Mutational analysis of a nanobody designed against a DPANN-group acylphosphatase

Target, acylphosphatase from the DPANN group: MKSVKLIITGDVTLVGFRYFIRENAIKLNLKGYVRNIQDKVEVIFEGQEENVNKMIELCKKGPTFSKVTNVEINELNSQGFTTFEIR

Starting nanobody (VHH), numbered sequentially along the chain: QVQLQESGGGLVQAGGSLRLSCAASGRTSDILATGWFRQAPGKEREFVAAINRNGSGTNYADSVKGRFTISRDNAKNTVYLQMNSLKPEDTAVYYCAALSLDARGELELYWGQGTQVTVSS

Here is the predicted structure of the unmutated complex.
């Protein structure tokens, strides 16, 4: 079990990034939430370490129209999420 | 479903300008962003520019910043790419693409058929 928080910077809030993250979180059986914070995307997700690492790489690329310039990664203790939500 | 129709391509001399149009029809209310990609012979399709549904957000590939401008006319459901100071390396098939939610609420990417832009030296 691995839990992380990402802060994603770039051209990221106007291009379906939150929907991209939710879709991939569901496919990877990850729980947590994603939201826009001003011009950045904050996401917290937890699950199997291999799938958490895959999700990090997906977020570094982003959806088709995004431009990711930075990803800040912080490990967390398990939060106990049971769903993945867009907030 | 969303259908996209590109227009405005053609042959132009280096330093010239073209304006591409992408008219959307169908379930246009679900479109989140519309943009342009291009594919030159022997190269991968690359991102050019995108604009969100309300027009407040745009982004551009570094190779076109300052030369290309994306805009939209919501009354016509049309997105434009104004291409100025064209270079031979801008020669490509230009594809319009729309990022939309499908009936299940999942992201779907729709593509036009492409329009050729040829910039002669």
């Amino acid at each position: 079990m691995k839990s992380v928080k990402l802060i994603i910077t770039g051209d990221v809030t106007l291009v379906g990034f939150r929907y991209f993250i939710r879709e991939n979180a569901i496919k990877l059986n990850l729980k947590g939430y994603v939201r826009n914070i001003q011009d950045k995307v904050e996401v917290i997700f937890e699950g199997q370490e291999e799938n958490v690492n895959k999700m990090i790489e997906l977020c570094k690329k982003g959806p088709t129209f995004s431009k990711v310039t930075n990803v800040e990664i912080n490990e967390l203790n398990s939060q106990g999420f049971t769903t993945f939500e867009i907030r | 479903q969303v259908q996209l129709q590109e227009s405005g391509g053609g042959l132009v001399q280096a330093g010239g300008s073209l304006r591409l149009s992408c008219a959307a029809s169908g379930r246009t209310s679900d479109i989140l962003a519309t943009g342009w990609f291009r594919q030159a012979p022997g190269k991968e399709r690359e991102f050019v520019a995108a604009i969100n549904r309300n027009g407040s957000g745009t982004n551009y590939a570094d190779s076109v910043k300052g030369r290309f401008t994306i805009s939209r006319d919501n009354a016509k459901n049309t997105v434009y790419l104004q291409m100025n100071s064209l270079k031979p390396e801008d020669t490509a098939v230009y594809y319009c693409a729309a990022l939309s939610l499908d009936a299940r609420g999942e992201l779907e990417l729709y593509w036009g058929q492409g329009t050729q832009v040829t910039v002669s030296s």

All structures and effects on binding described here were computed, and none was measured.

Mutant 1. L99I was introduced into CDR3 of the starting nanobody, the initial incumbent. The incumbent could not be placed reliably on the target, so L99 had no assignable partners. The calculation showed no preference, and the mutation was not kept. Exchanging leucine for its isomer left the binding mode unresolved.

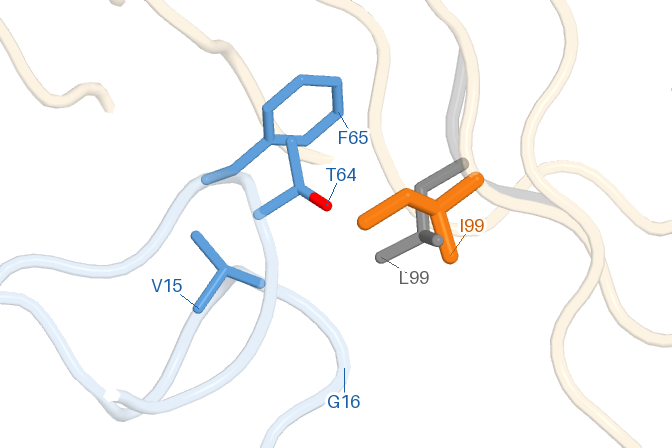
Close-up of L99I with target V15, G16, T64 and F65, showing the old side chain in gray, the new one in orange and target residues in blue. Here and below, any dashes link polar atoms that lie close in one sampled model; the text counts only contacts that most of the models share.

Mutant 2. A33W replaced a CDR1 alanine, also without defined contacts, with the largest aromatic residue. It was disfavored by the calculation. The complex remained uncertain, and the indole ring may have been too bulky for this position.

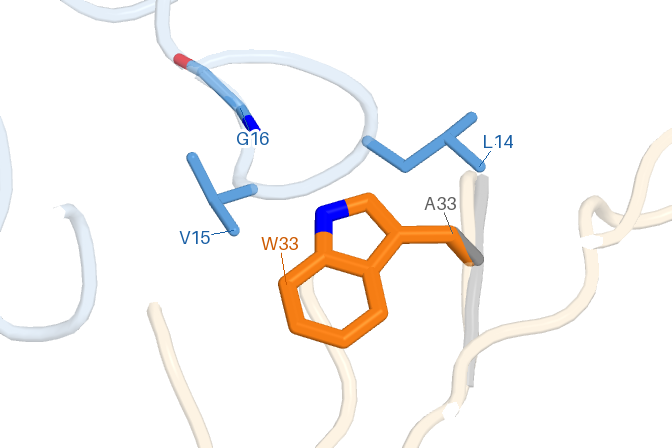
A33W with target L14, V15 and G16, the old binder superimposed on the new pose.

Mutant 3. G35F added a phenyl ring at a CDR1 glycine whose partners were unknown. The calculation disfavored the change. No dependable binding mode emerged. Glycine occupies little space and permits unusual backbone angles, and either property could have mattered.

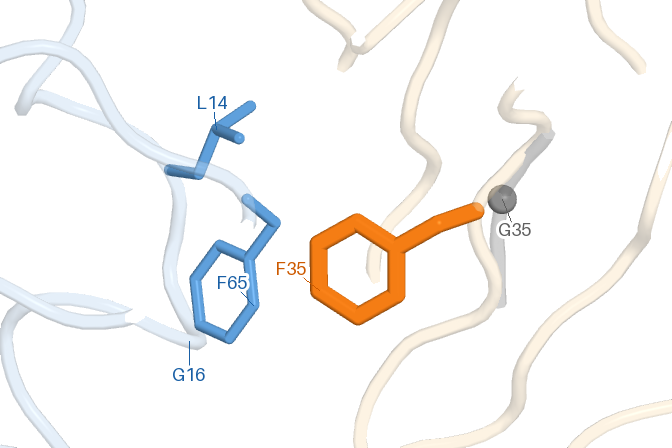
G35F with target L14, G16 and F65, the old binder superimposed on the new pose.

Mutant 4. T34Q put a longer polar side chain in place of a CDR1 threonine with no established contacts. The mutant was neither favored nor disfavored, and the incumbent stood. Its placement on the target was still unsettled.

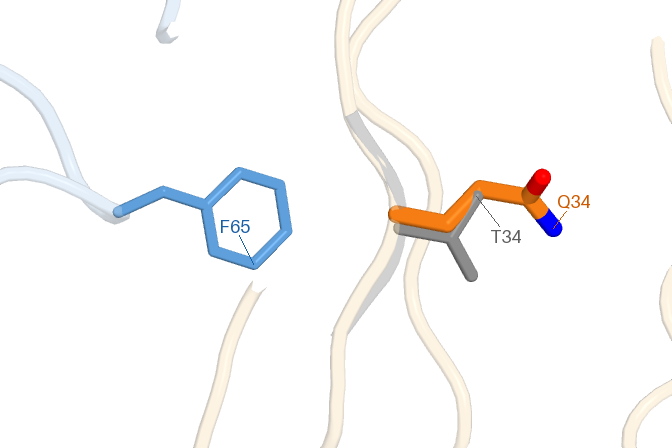
T34Q shown with target F65.

Mutant 5. A97D introduced a negative charge at the base of CDR3, where the alanine had no identifiable partners. This substitution was disfavored. Without a reliable complex the cause was unclear, although a carboxylate would be costly if shielded from water here.

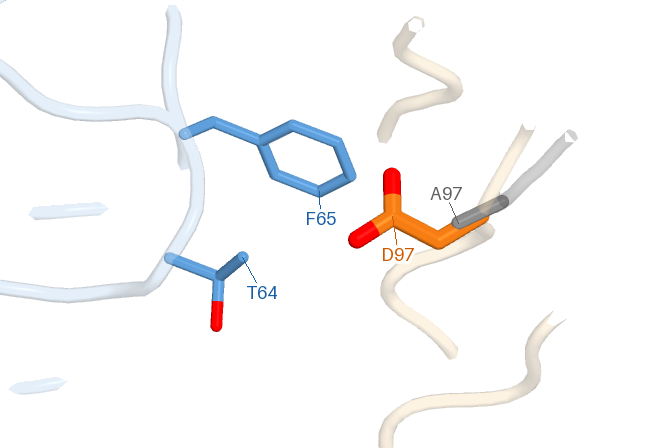
A97D shown with target T64 and F65.

Mutant 6. A33V gave the CDR1 alanine, whose contacts were still undefined, two additional methyl groups. The calculation favored this mutant, which became the incumbent. A well-defined complex now appeared, with V33 resting against target loop residues V15 and F65. Together with A33W, this suggested a hydrophobic site that suited a modest increase in size but not a large ring.

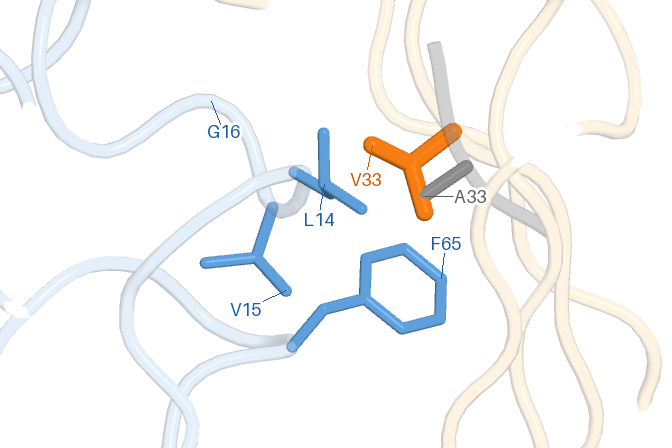
A33V shown with target L14, V15, G16 and F65.

Mutant 7. A97Y was made in the V33 incumbent, where A97 only grazed target F65. It was strongly disfavored by the calculation. The defined binding mode was lost, probably because the tyrosine ring needed more room than was available beside F65.

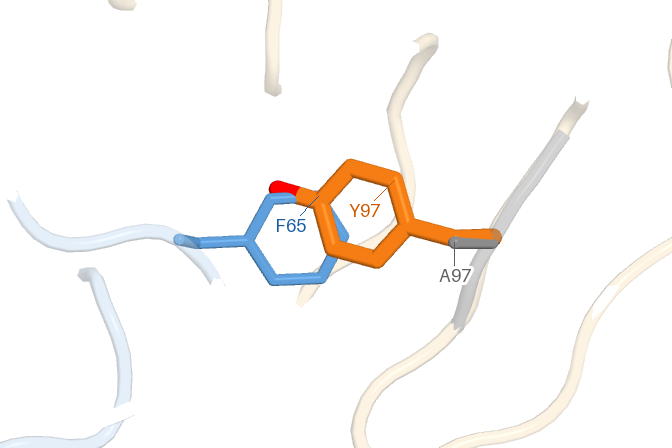
A97Y with target F65, the mutant superimposed on the earlier design's pose.

Mutant 8. E106D shortened a CDR3 glutamate that lay near another negative charge, E23 on a target helix. The calculation was indifferent, and E106 was retained. D106 made contact with E23 but kept the pairing of like charges, so any repulsion presumably persisted.

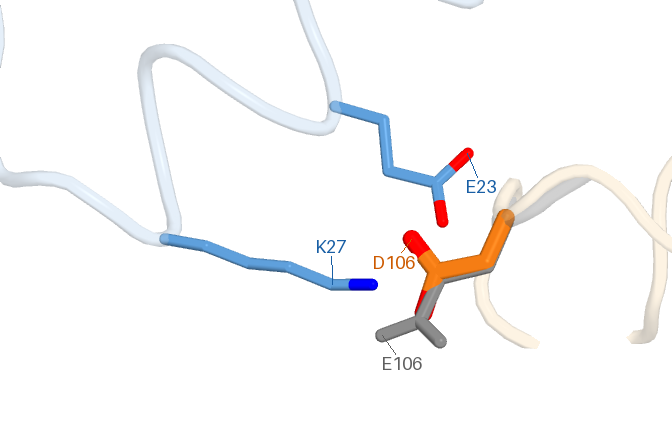
E106D shown with target E23 and K27.

Mutant 9. A50E altered a CDR2 alanine that sat against target F65. The calculation disfavored it heavily. The nanobody could no longer be positioned with confidence. A longer, charged side chain was probably a poor substitute for a methyl group against a nonpolar ring.

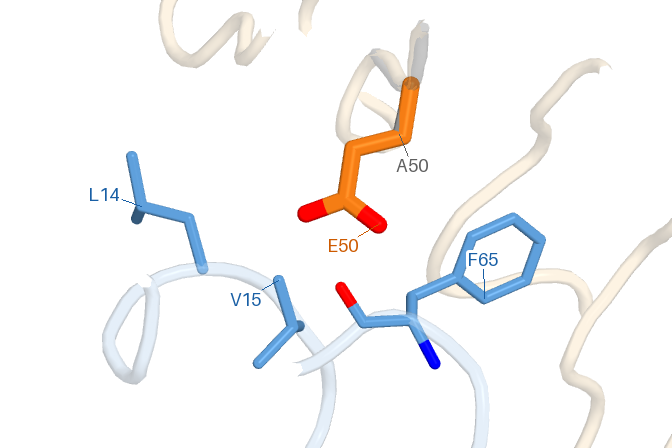
A50E with target L14, V15 and F65, the mutant superimposed on the earlier design's pose.

Mutant 10. L101N exchanged a CDR3 leucine, which leaned on Y19 of the target helix, for a polar residue of similar size. The result was disfavored, and the complex became uncertain. The amide likely could not replace the hydrophobic contact between leucine and the tyrosine ring.

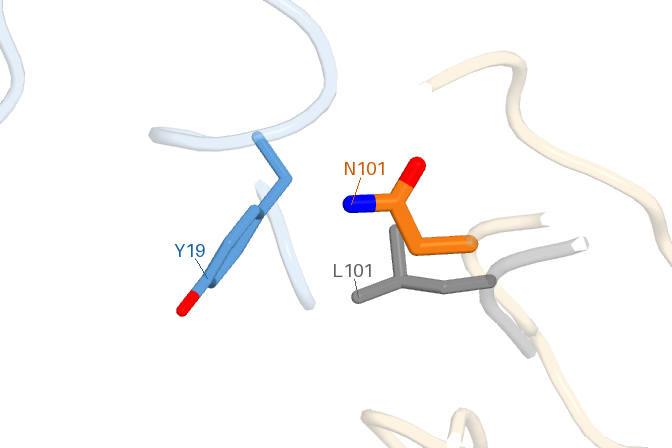
L101N shown with target Y19.

Mutant 11. G35R placed a long, positively charged side chain at the CDR1 glycine, which made only marginal contact with target F65. This mutant was strongly disfavored. No reliable binding mode remained. As with G35F, crowding or the loss of glycine's backbone freedom was a plausible cause.

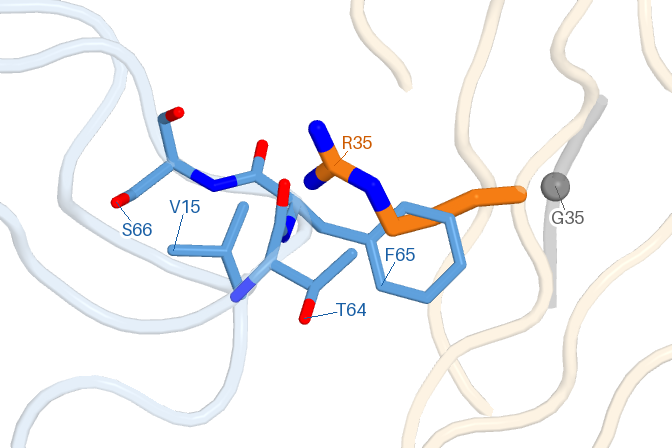
G35R with target V15, T64, F65 and S66, the mutant superimposed on the earlier design's pose.

Mutant 12. L107I changed a CDR3 leucine that contacted target Y19 and F20 and formed a backbone hydrogen bond to target E23. The calculation disfavored the isomer. I107 preserved all these interactions and added contact with E23, so the contacts did not explain the result. Branching closer to the backbone may have made the fit less comfortable.

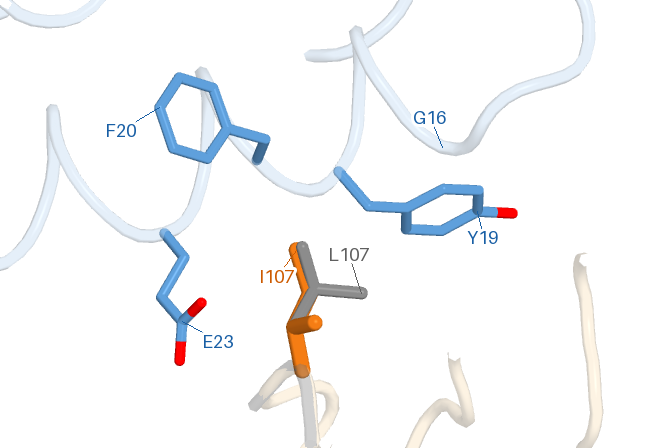
L107I shown with target G16, Y19, F20 and E23.

Mutant 13. G35S tested a small polar residue at the glycine bordering target F65. It was disfavored by a wide margin, and the binding mode was again undefined. Because aromatic, charged and small side chains had all fared poorly, the position appeared to need glycine itself, for either its size or its backbone flexibility.

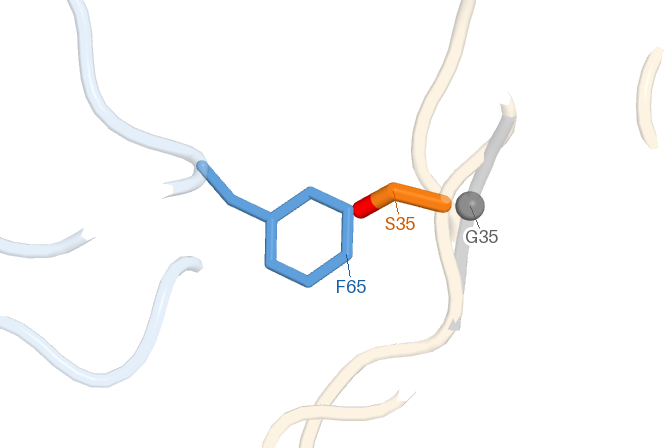
G35S with target F65, the mutant superimposed on the earlier design's pose.

Mutant 14. A97V modestly enlarged the CDR3 alanine that skimmed target F65. The calculation rated the two designs about equally, so alanine stayed. V97 made fuller contact with F65, suggesting that a compact hydrophobic residue fitted here but offered no net advantage.

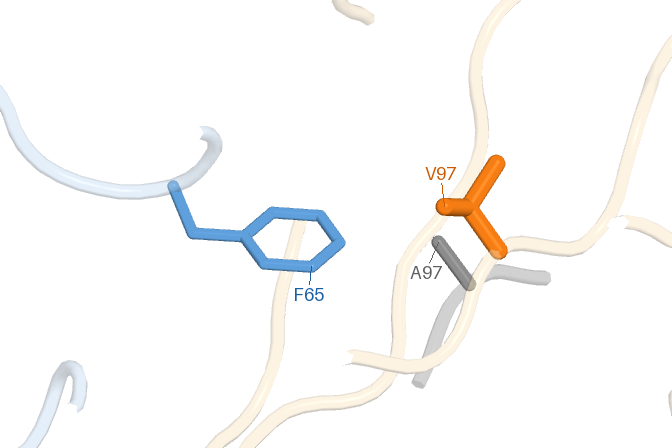
A97V shown with target F65.

Mutant 15. A97M put a long, flexible hydrophobic side chain at the same position on the edge of target F65. The calculation strongly disfavored it. The complex lost its definition, as it had with tyrosine. Since valine was tolerated, the likely limit for nonpolar residues here was size.

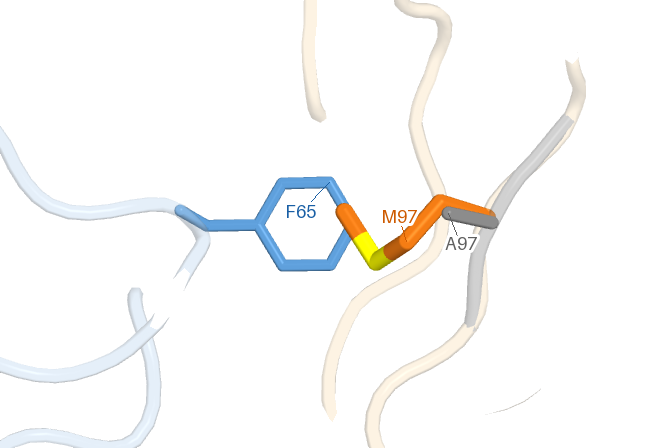
A97M with target F65, the mutant superimposed on the earlier design's pose.

Mutant 16. G105L added a side chain to a CDR3 glycine that had no consistent contact with the target. The mutation was favored by the calculation and joined V33 in the new incumbent. L105 only brushed R22 and E23 of the target helix, which explained little by itself. Replacing glycine may also have restricted the loop to a more useful shape.

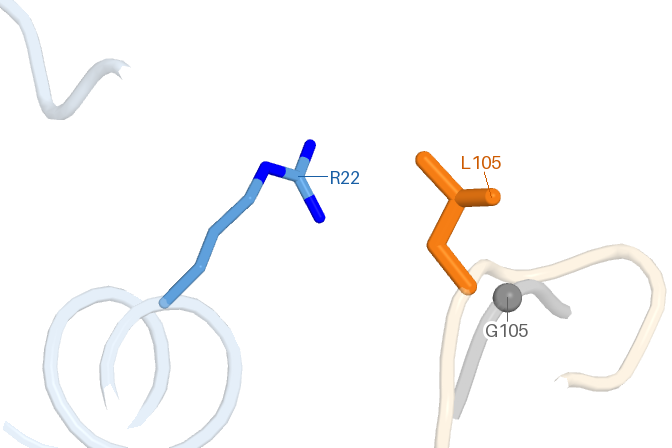
G105L shown with target R22.

Mutant 17. E106Y substituted an uncharged aromatic residue for the CDR3 glutamate, which in the incumbent lay against target E23. The calculation strongly favored the mutation, and it was kept. Y106 contacted target E23 and K27. Elsewhere in CDR3, R104 gained a backbone hydrogen bond to target R22, and L105 settled against target Y19. Tyrosine removed the negative charge that E106D had preserved and offered a broad surface to the long side chains of the helix. Both effects may have helped seat the loop, but they were not tested separately.

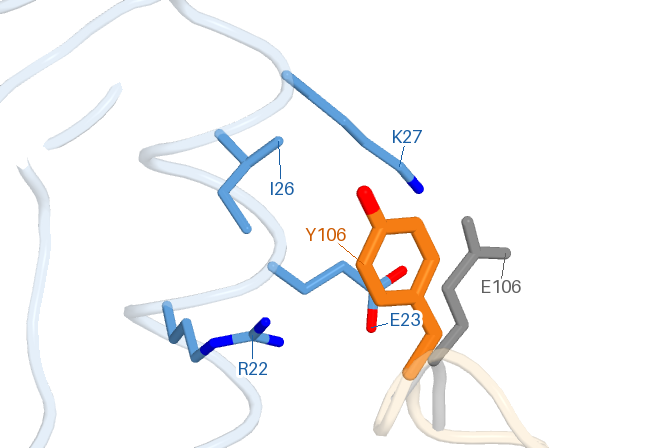
E106Y shown with target R22, E23, I26 and K27.

The best design overall carried A33V, G105L and E106Y. It had a confidently predicted interface and was strongly favored over the starting nanobody.

Final sequence: QVQLQESGGGLVQAGGSLRLSCAASGRTSDILVTGWFRQAPGKEREFVAAINRNGSGTNYADSVKGRFTISRDNAKNTVYLQMNSLKPEDTAVYYCAALSLDARLYLELYWGQGTQVTVSS

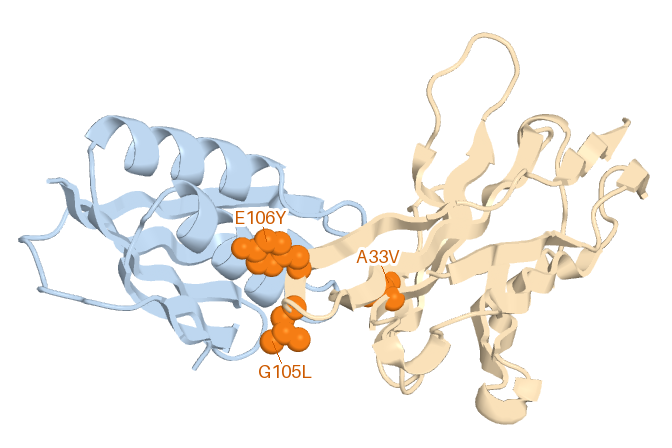
The whole final complex, with the target in pale blue, the binder in pale orange and side chains that differ from the start as orange spheres.

The predictions favored a binder that covered two areas of the target. The first was the loop surface around F65. Nanobody V33, F37, F47, A50 and L99 surrounded that ring, with V33 also reaching target V15, F37 and L109 meeting target T64, and N59 touching target D11. This area was best served by closely fitting nonpolar residues: valine at 33, glycine at 35, alanine at 50, and alanine or valine at 97. The changes to avoid were large side chains at 33 or 97, acidic residues at 50 or 97, and any of the tested replacements for G35.

The second area was the target helix spanning Y19 to K27, which was engaged by CDR3. Here the predictions favored leucines at 101, 105 and 107 against target Y19, with L107 also covering F20, and backbone hydrogen bonds from R104 and L107 to target R22 and E23, respectively. They disfavored asparagine at 101 and isoleucine at 107. At 106, facing target E23 and K27, they strongly preferred an uncharged tyrosine ring to an acidic side chain.